# Side-chain changes at the interface between a minibinder and a Rhodospirillales protein

The binder covered a surface of the target where hydrophobic side chains from helices and loops lay between positively charged residues. The target was a putative nucleic acid binding protein from Rhodospirillales, and the binder was a 63-residue miniprotein.

Target sequence: MRLVIDCNIFISAALTPAGTCRLALAEAVKNHEILLSEEILEEYREVANRKKFVAIRDRIHVLIEEVALRATFASAVSSGEIPGISDEDDAVYVIVAVNEGADAIVTGNTRHFTAPSYGSALVVSAREFLDMVGG

Starting binder: GPSLEERFADIRSKLTPPKKKQPDRNYAYLKKAVEAGDEELRKAYEAIIESLADGDDEDYFPD

All structures and outcomes were computed, with changes in binding inferred from how a model rated each predicted interface. Each mutant was built on the baseline, the best design up to that point, and compared with it. All changes were in the binder, and target residues are labelled as such.

## The third helix and the tail

The first mutant combined Leu41Tyr, Ala44Ser, Glu58Asp and Tyr60Trp. In the third helix, Leu41 lay against target Leu15 and Pro17, and Ala44 against target Ile56. In the C-terminal tail, Glu58 hydrogen-bonded to target His112, while Tyr60 nestled among target Ile11, Leu15, Lys52 and Phe53. Owing to these changes, the predicted complex weakened greatly. No reliable binding arrangement emerged, perhaps because the larger rings crowded their sites.

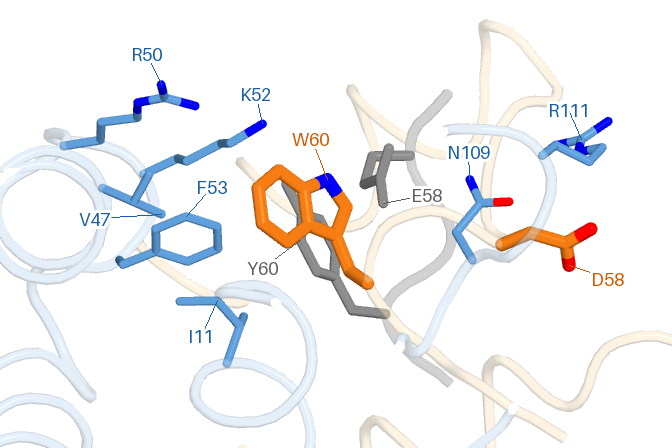
Tyr60Trp and Glu58Asp near target Ile11, Lys52 and Phe53, with old side chains in gray, new ones in orange and target residues in blue. Here and below, any dashes link polar atoms that lie close in one sampled model; the description keeps to bonds found in a majority of the models.

Pro23Ala altered a second-helix residue with no stable target contact, and Ser51Thr one that only grazed target Lys52. With both present, affinity was predicted to increase, and the mutant became the baseline. Thr51 rested against that lysine, while removing proline may have steadied the helix; neither effect was isolated.

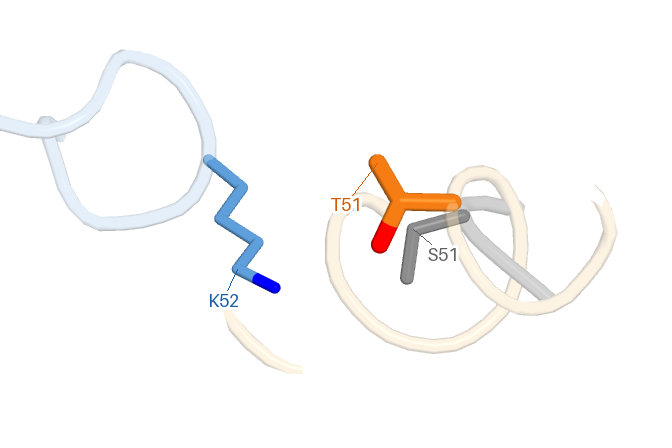
Ser51Thr beside target Lys52.

Asp38Pro replaced a loop residue salt-bridged to target Arg59, and Ala47Gly a helix residue touching target Lys52. Grafting them onto the baseline greatly loosened its modelled grip. The binder could not be placed with confidence, plausibly because proline cannot form the salt bridge and glycine destabilizes helices.

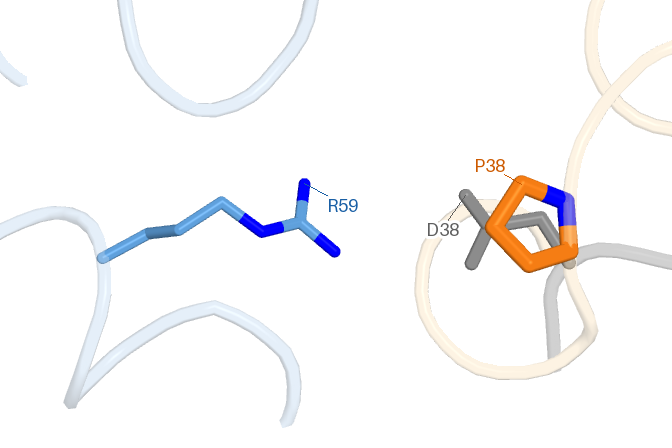
Asp38Pro beside target Arg59.

Glu40Arg reversed the charge of another partner of target Arg59. It came with Tyr60Phe, at the ring then contacting target Asn8, Ile11, Leu15 and Phe53. Predicted binding placed this mutant below the baseline. Its position was uncertain, but repulsion between arginines or loss of the tyrosine hydroxyl could have contributed.

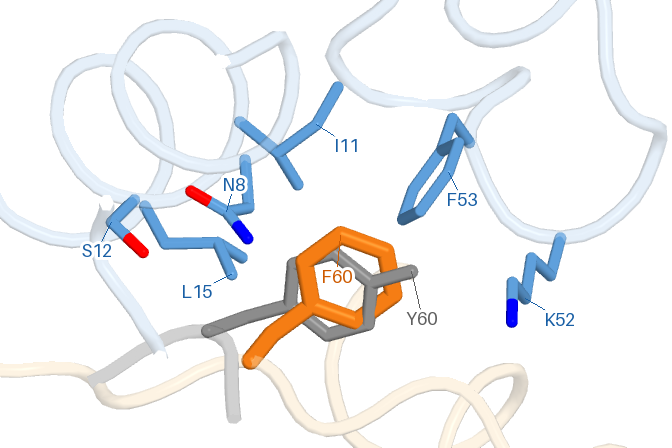
Tyr60Phe among target Asn8, Ile11, Ser12, Leu15, Lys52 and Phe53.

Glu40Ala shortened the same salt-bridging glutamate, while Ala53Leu enlarged a helix residue without lasting target contact. The pair rendered the binder more potent in the prediction and was carried forward. Ala40 only brushed target Ala55, Ile56 and Arg59, and Leu53 gained no steady partner. The salt bridge appeared dispensable, although the contacts did not explain the gain.

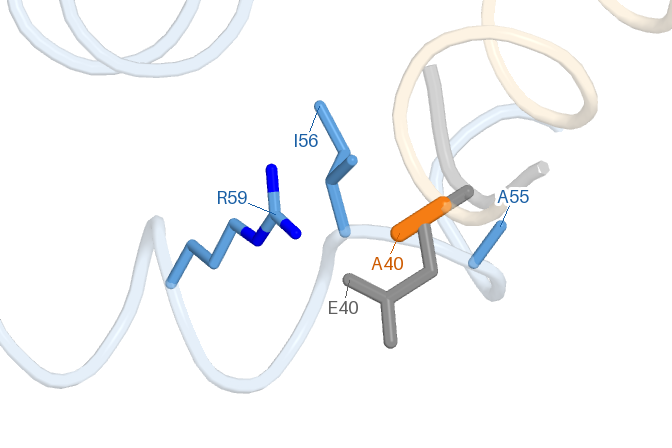
Glu40Ala near target Ala55, Ile56 and Arg59.

Ser13Ala changed a first-helix residue outside the interface, and Thr51Ser removed the methyl group from the threonine lying against target Lys52. The computed complex stayed about as strong as before, and the baseline was retained. Ser51 scarcely reached the lysine, while Glu58 gained a hydrogen bond to target His112. Close packing at position 51 seemed unnecessary.

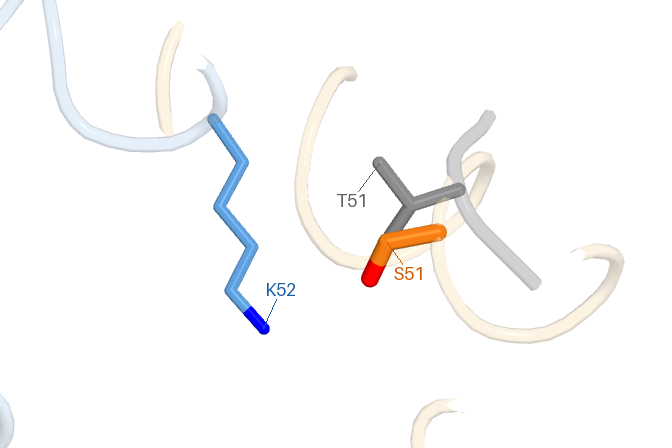
Thr51Ser beside target Lys52.

## Around target Leu15 and Lys52

Ala44Pro and Ile48Leu altered the helix face, where Ala44 met target Ile56 and Ile48 met target Leu15 and Phe53. Predicted affinity decreased sharply. No dependable complex was obtained. Proline probably disrupted the helix, obscuring any effect of the differently branched leucine.

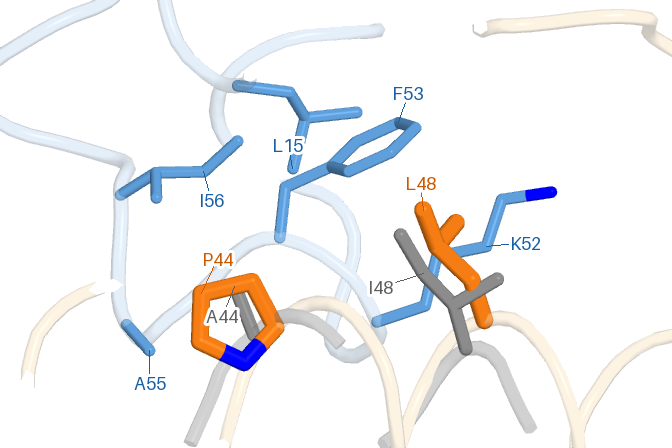
Ala44Pro and Ile48Leu near target Leu15, Phe53 and Ile56.

Tyr29Phe changed a second-helix ring touching target Thr16, and Leu41Ala trimmed the residue against target Leu15 and Pro17. Together they left the modelled grip essentially unchanged and were not adopted. Phe29 lost steady contact, and Ala41 only skimmed the surface. Tyr45 lost its hydrogen bond to the backbone of target Leu15, and Tyr60 its packing on that residue, so this region apparently tolerated some loosening.

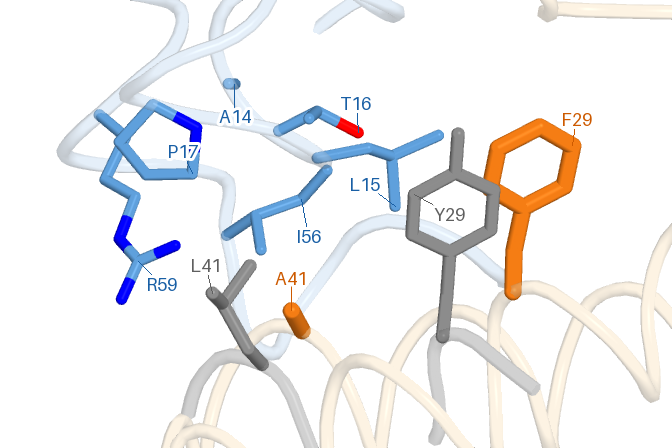
Leu41Ala and Tyr29Phe near target Leu15, Thr16 and Pro17.

Glu46Met replaced a third-helix residue lacking steady target contact, and Thr51Ser again trimmed the neighbour of target Lys52. The prediction placed this mutant above the baseline, which it replaced. Met46 found no stable partner and Ser51 grazed the lysine. Glu58 gained a hydrogen bond to target Asn8, while Leu41 lost packing on target Pro17 and Tyr60 on target Lys52. Since Thr51Ser had appeared in a neutral pair, methionine was the likelier contributor, perhaps indirectly.

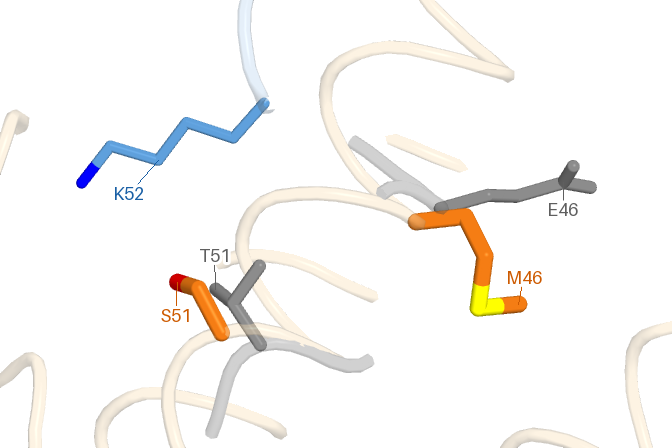
Thr51Ser and Glu46Met, with target Lys52.

The next mutant joined Asp38Tyr, Ala47Ile, Ile48Ser and Asp59Trp. Asp38 paired with target Arg59, Ala47 touched target Lys52, Ile48 covered target Leu15 and Phe53, and Asp59 brushed target Gly108 and Arg111. These changes rendered the binder far less potent in the model. Its placement was unresolved; losing both a salt bridge and a hydrophobic contact was a plausible cause.

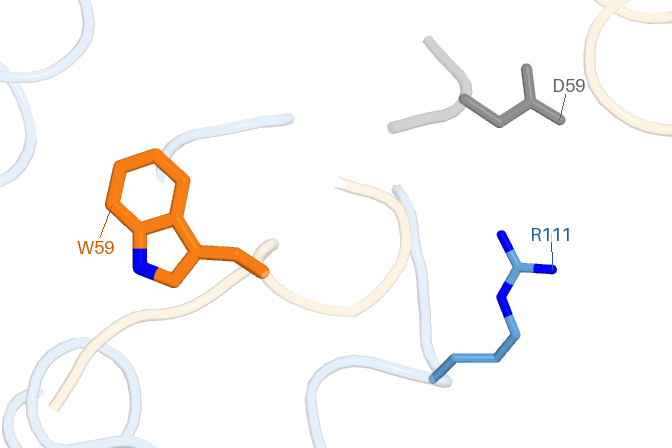
Asp59Trp near target Arg111, with the mutant laid onto the earlier design's pose.

Leu41Asp introduced charge where leucine met target Leu15, and Glu58Pro removed the side chain hydrogen-bonded to target Asn8 and His112. Owing to the pair, the computed complex weakened severely. No convincing arrangement remained. Aspartate was probably costly beside a hydrophobic surface, and proline could not replace the hydrogen bonds.

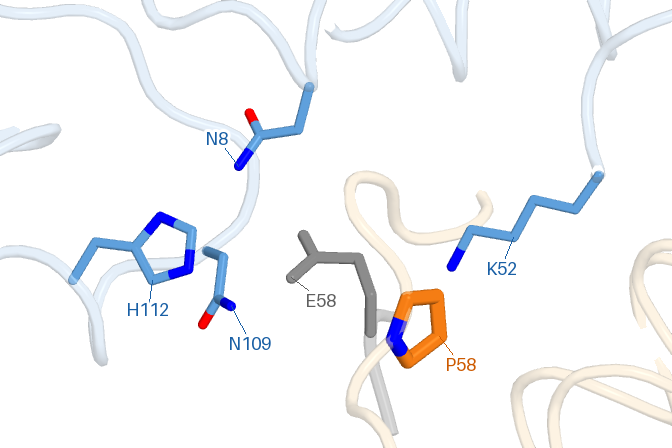
Glu58Pro near target Asn8, Lys52, Asn109 and His112.

## The polar rim and the helix edge

Ala40Met and Lys43Ile, both at positions beside target Ala55, were combined with Glu58Asn and Tyr60Leu. Glu58 bonded to target Asn8 and His112; Tyr60 packed against target Ile11, Leu15 and Phe53 and hydrogen-bonded to target Ser12 and Lys52. Affinity was expected to fall steeply. Met40 packed more extensively and Ile43 kept its contact, but Asn58 switched to target Lys52. Leu60 retained only target Phe53 and the backbone bond to target Ser12, suggesting that it underfilled the site. The Asp38 salt bridge and the packing of Tyr29 and Ala44 also disappeared.

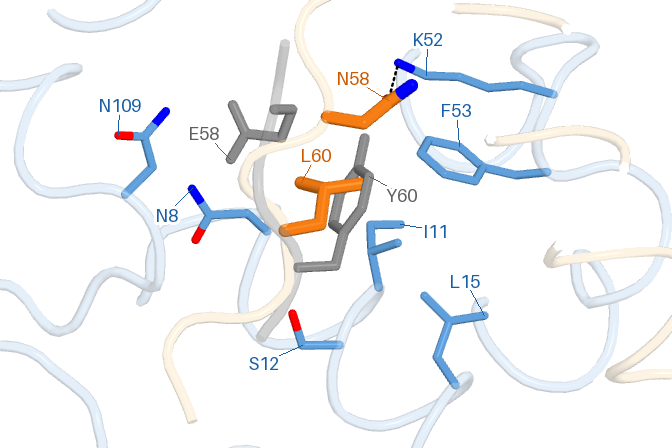
Tyr60Leu and Glu58Asn near target Asn8, Ser12, Lys52 and Phe53.

Lys43Thr shortened the residue against target Ala55, and Asp56His replaced the tail's salt bridge to target Lys52. Grafting both onto the baseline loosened its predicted grip. Thr43 kept its contact, but His56 hardly reached the lysine and Glu58 lost its bond to target Asn8. The missing negative charge was the likelier cause.

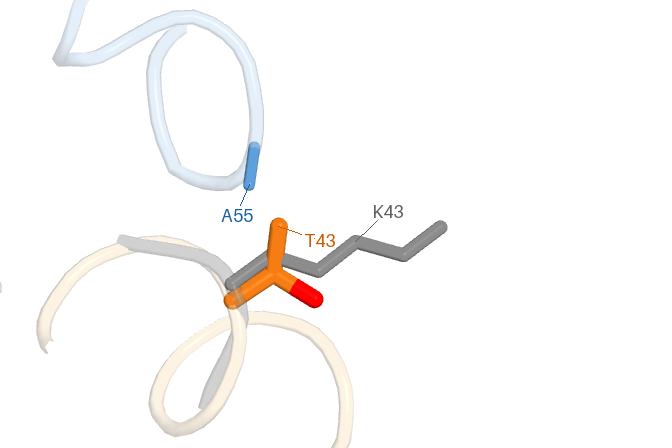
Lys43Thr beside target Ala55.

Ala44Gly and Ile48Val reduced the residues facing target Ile56, Leu15 and Phe53. They came with Asp56Ala, at the partner of target Lys52, and Asp63Met, at the terminus grazing target Arg127. The mutant was predicted to rank far below the baseline. It could not be positioned reliably, possibly because packing and charge complementarity were reduced together.

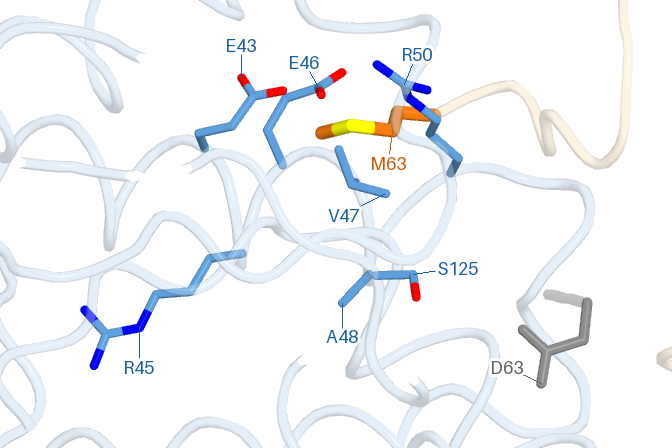
Asp63Met near target Glu43, Arg45, Glu46 and Arg50.

Thr16Ser changed a binder loop residue without steady target contact, and Ala40Ile enlarged the one brushing target Ala55, Ile56 and Arg59. They rendered the binder less potent in the prediction. Ile40 pressed against target Arg59 and Ser51 against target Lys52, but Lys43 left target Ala55, and Tyr29 and Phe61 left target Thr16. Bulk at position 40 may have shifted the binder.

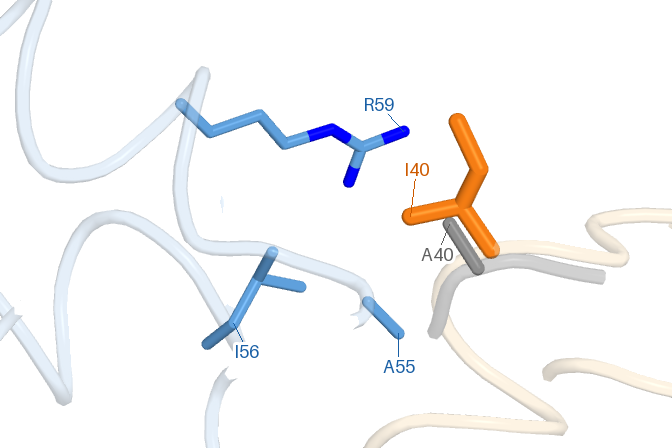
Ala40Ile near target Ala55, Ile56 and Arg59.

## The tail and the first two helices

Glu58Arg reversed the charge bonded to target Asn8 and His112, and Pro62Glu replaced the residue against target Cys21. With these changes, the modelled complex weakened. Glu62 kept its contact, whereas Arg58 merely grazed the histidine. The lost hydrogen bonds, or a more flexible tail, could have accounted for the decline.

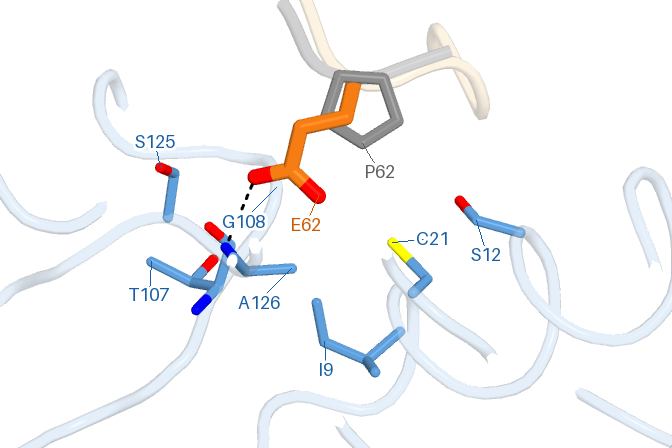
Pro62Glu near target Ser12, Cys21 and Gly108.

Lys14Gln in the first helix was combined with Gln22Ile, Arg25Lys and Asn26Ala in the second; none of the old residues touched the target steadily. Predicted affinity increased, and all four were kept. The new residues made no steady contacts either, but Phe61 gained packing on target Leu15 and Asp63 hydrogen-bonded to target Thr20, while Pro62 left target Cys21. The changes may have acted through the binder's fold, repositioning the tail.

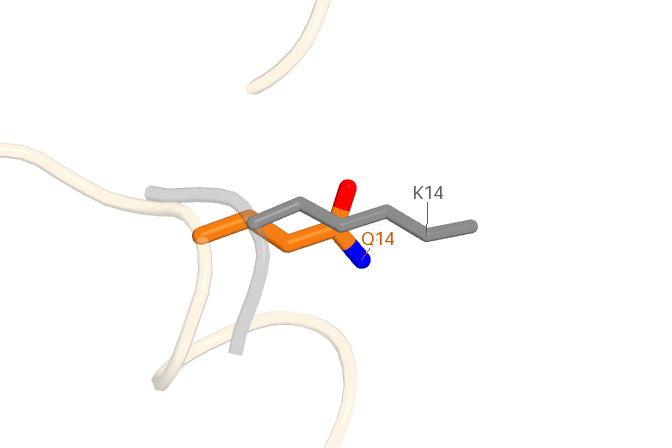
Lys14Gln, with no target residue close enough to be drawn.

## What the target favored

This last mutant was the best overall, with a confidently modelled interface and far better predicted binding than the start. It carried Lys14Gln, Gln22Ile, Pro23Ala, Arg25Lys, Asn26Ala, Glu40Ala, Glu46Met and Ala53Leu; position 51 had returned to serine.

Final binder: GPSLEERFADIRSQLTPPKKKIADKAYAYLKKAVEAGDEALRKAYMAIIESLLDGDDEDYFPD

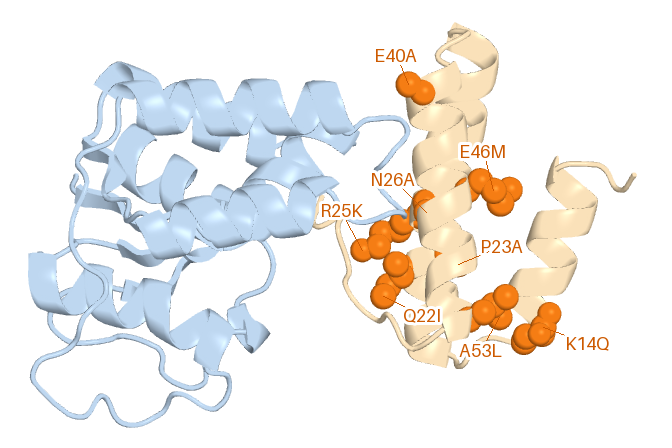
The final complex, with the target pale blue, the binder pale orange and side chains that differ from the start as orange spheres.

Because changes always came in groups, individual preferences remained inferences. The predictions favored hydrophobic cover of target Leu15 and Phe53, supplied by Tyr45, Ile48, Tyr60 and Phe61, with Leu41 contributing but replaceable by alanine. Alanine suited positions 40, 44 and 47 on the helix face. Around this core, they favored acidic side chains: Asp38 for target Arg59, Asp56 for target Lys52, Glu58 for target Asn8 and His112, and Asp63 for target Thr20 and Arg127.

Gains came mostly with changes outside the direct contacts, leaving this core in place. The predictions disfavored mutants with proline or glycine in the contacting helix, bulk or positive charge at position 40, aspartate at position 41, or replacements for Ile48, Tyr60 or the acids at positions 38, 56 and 58.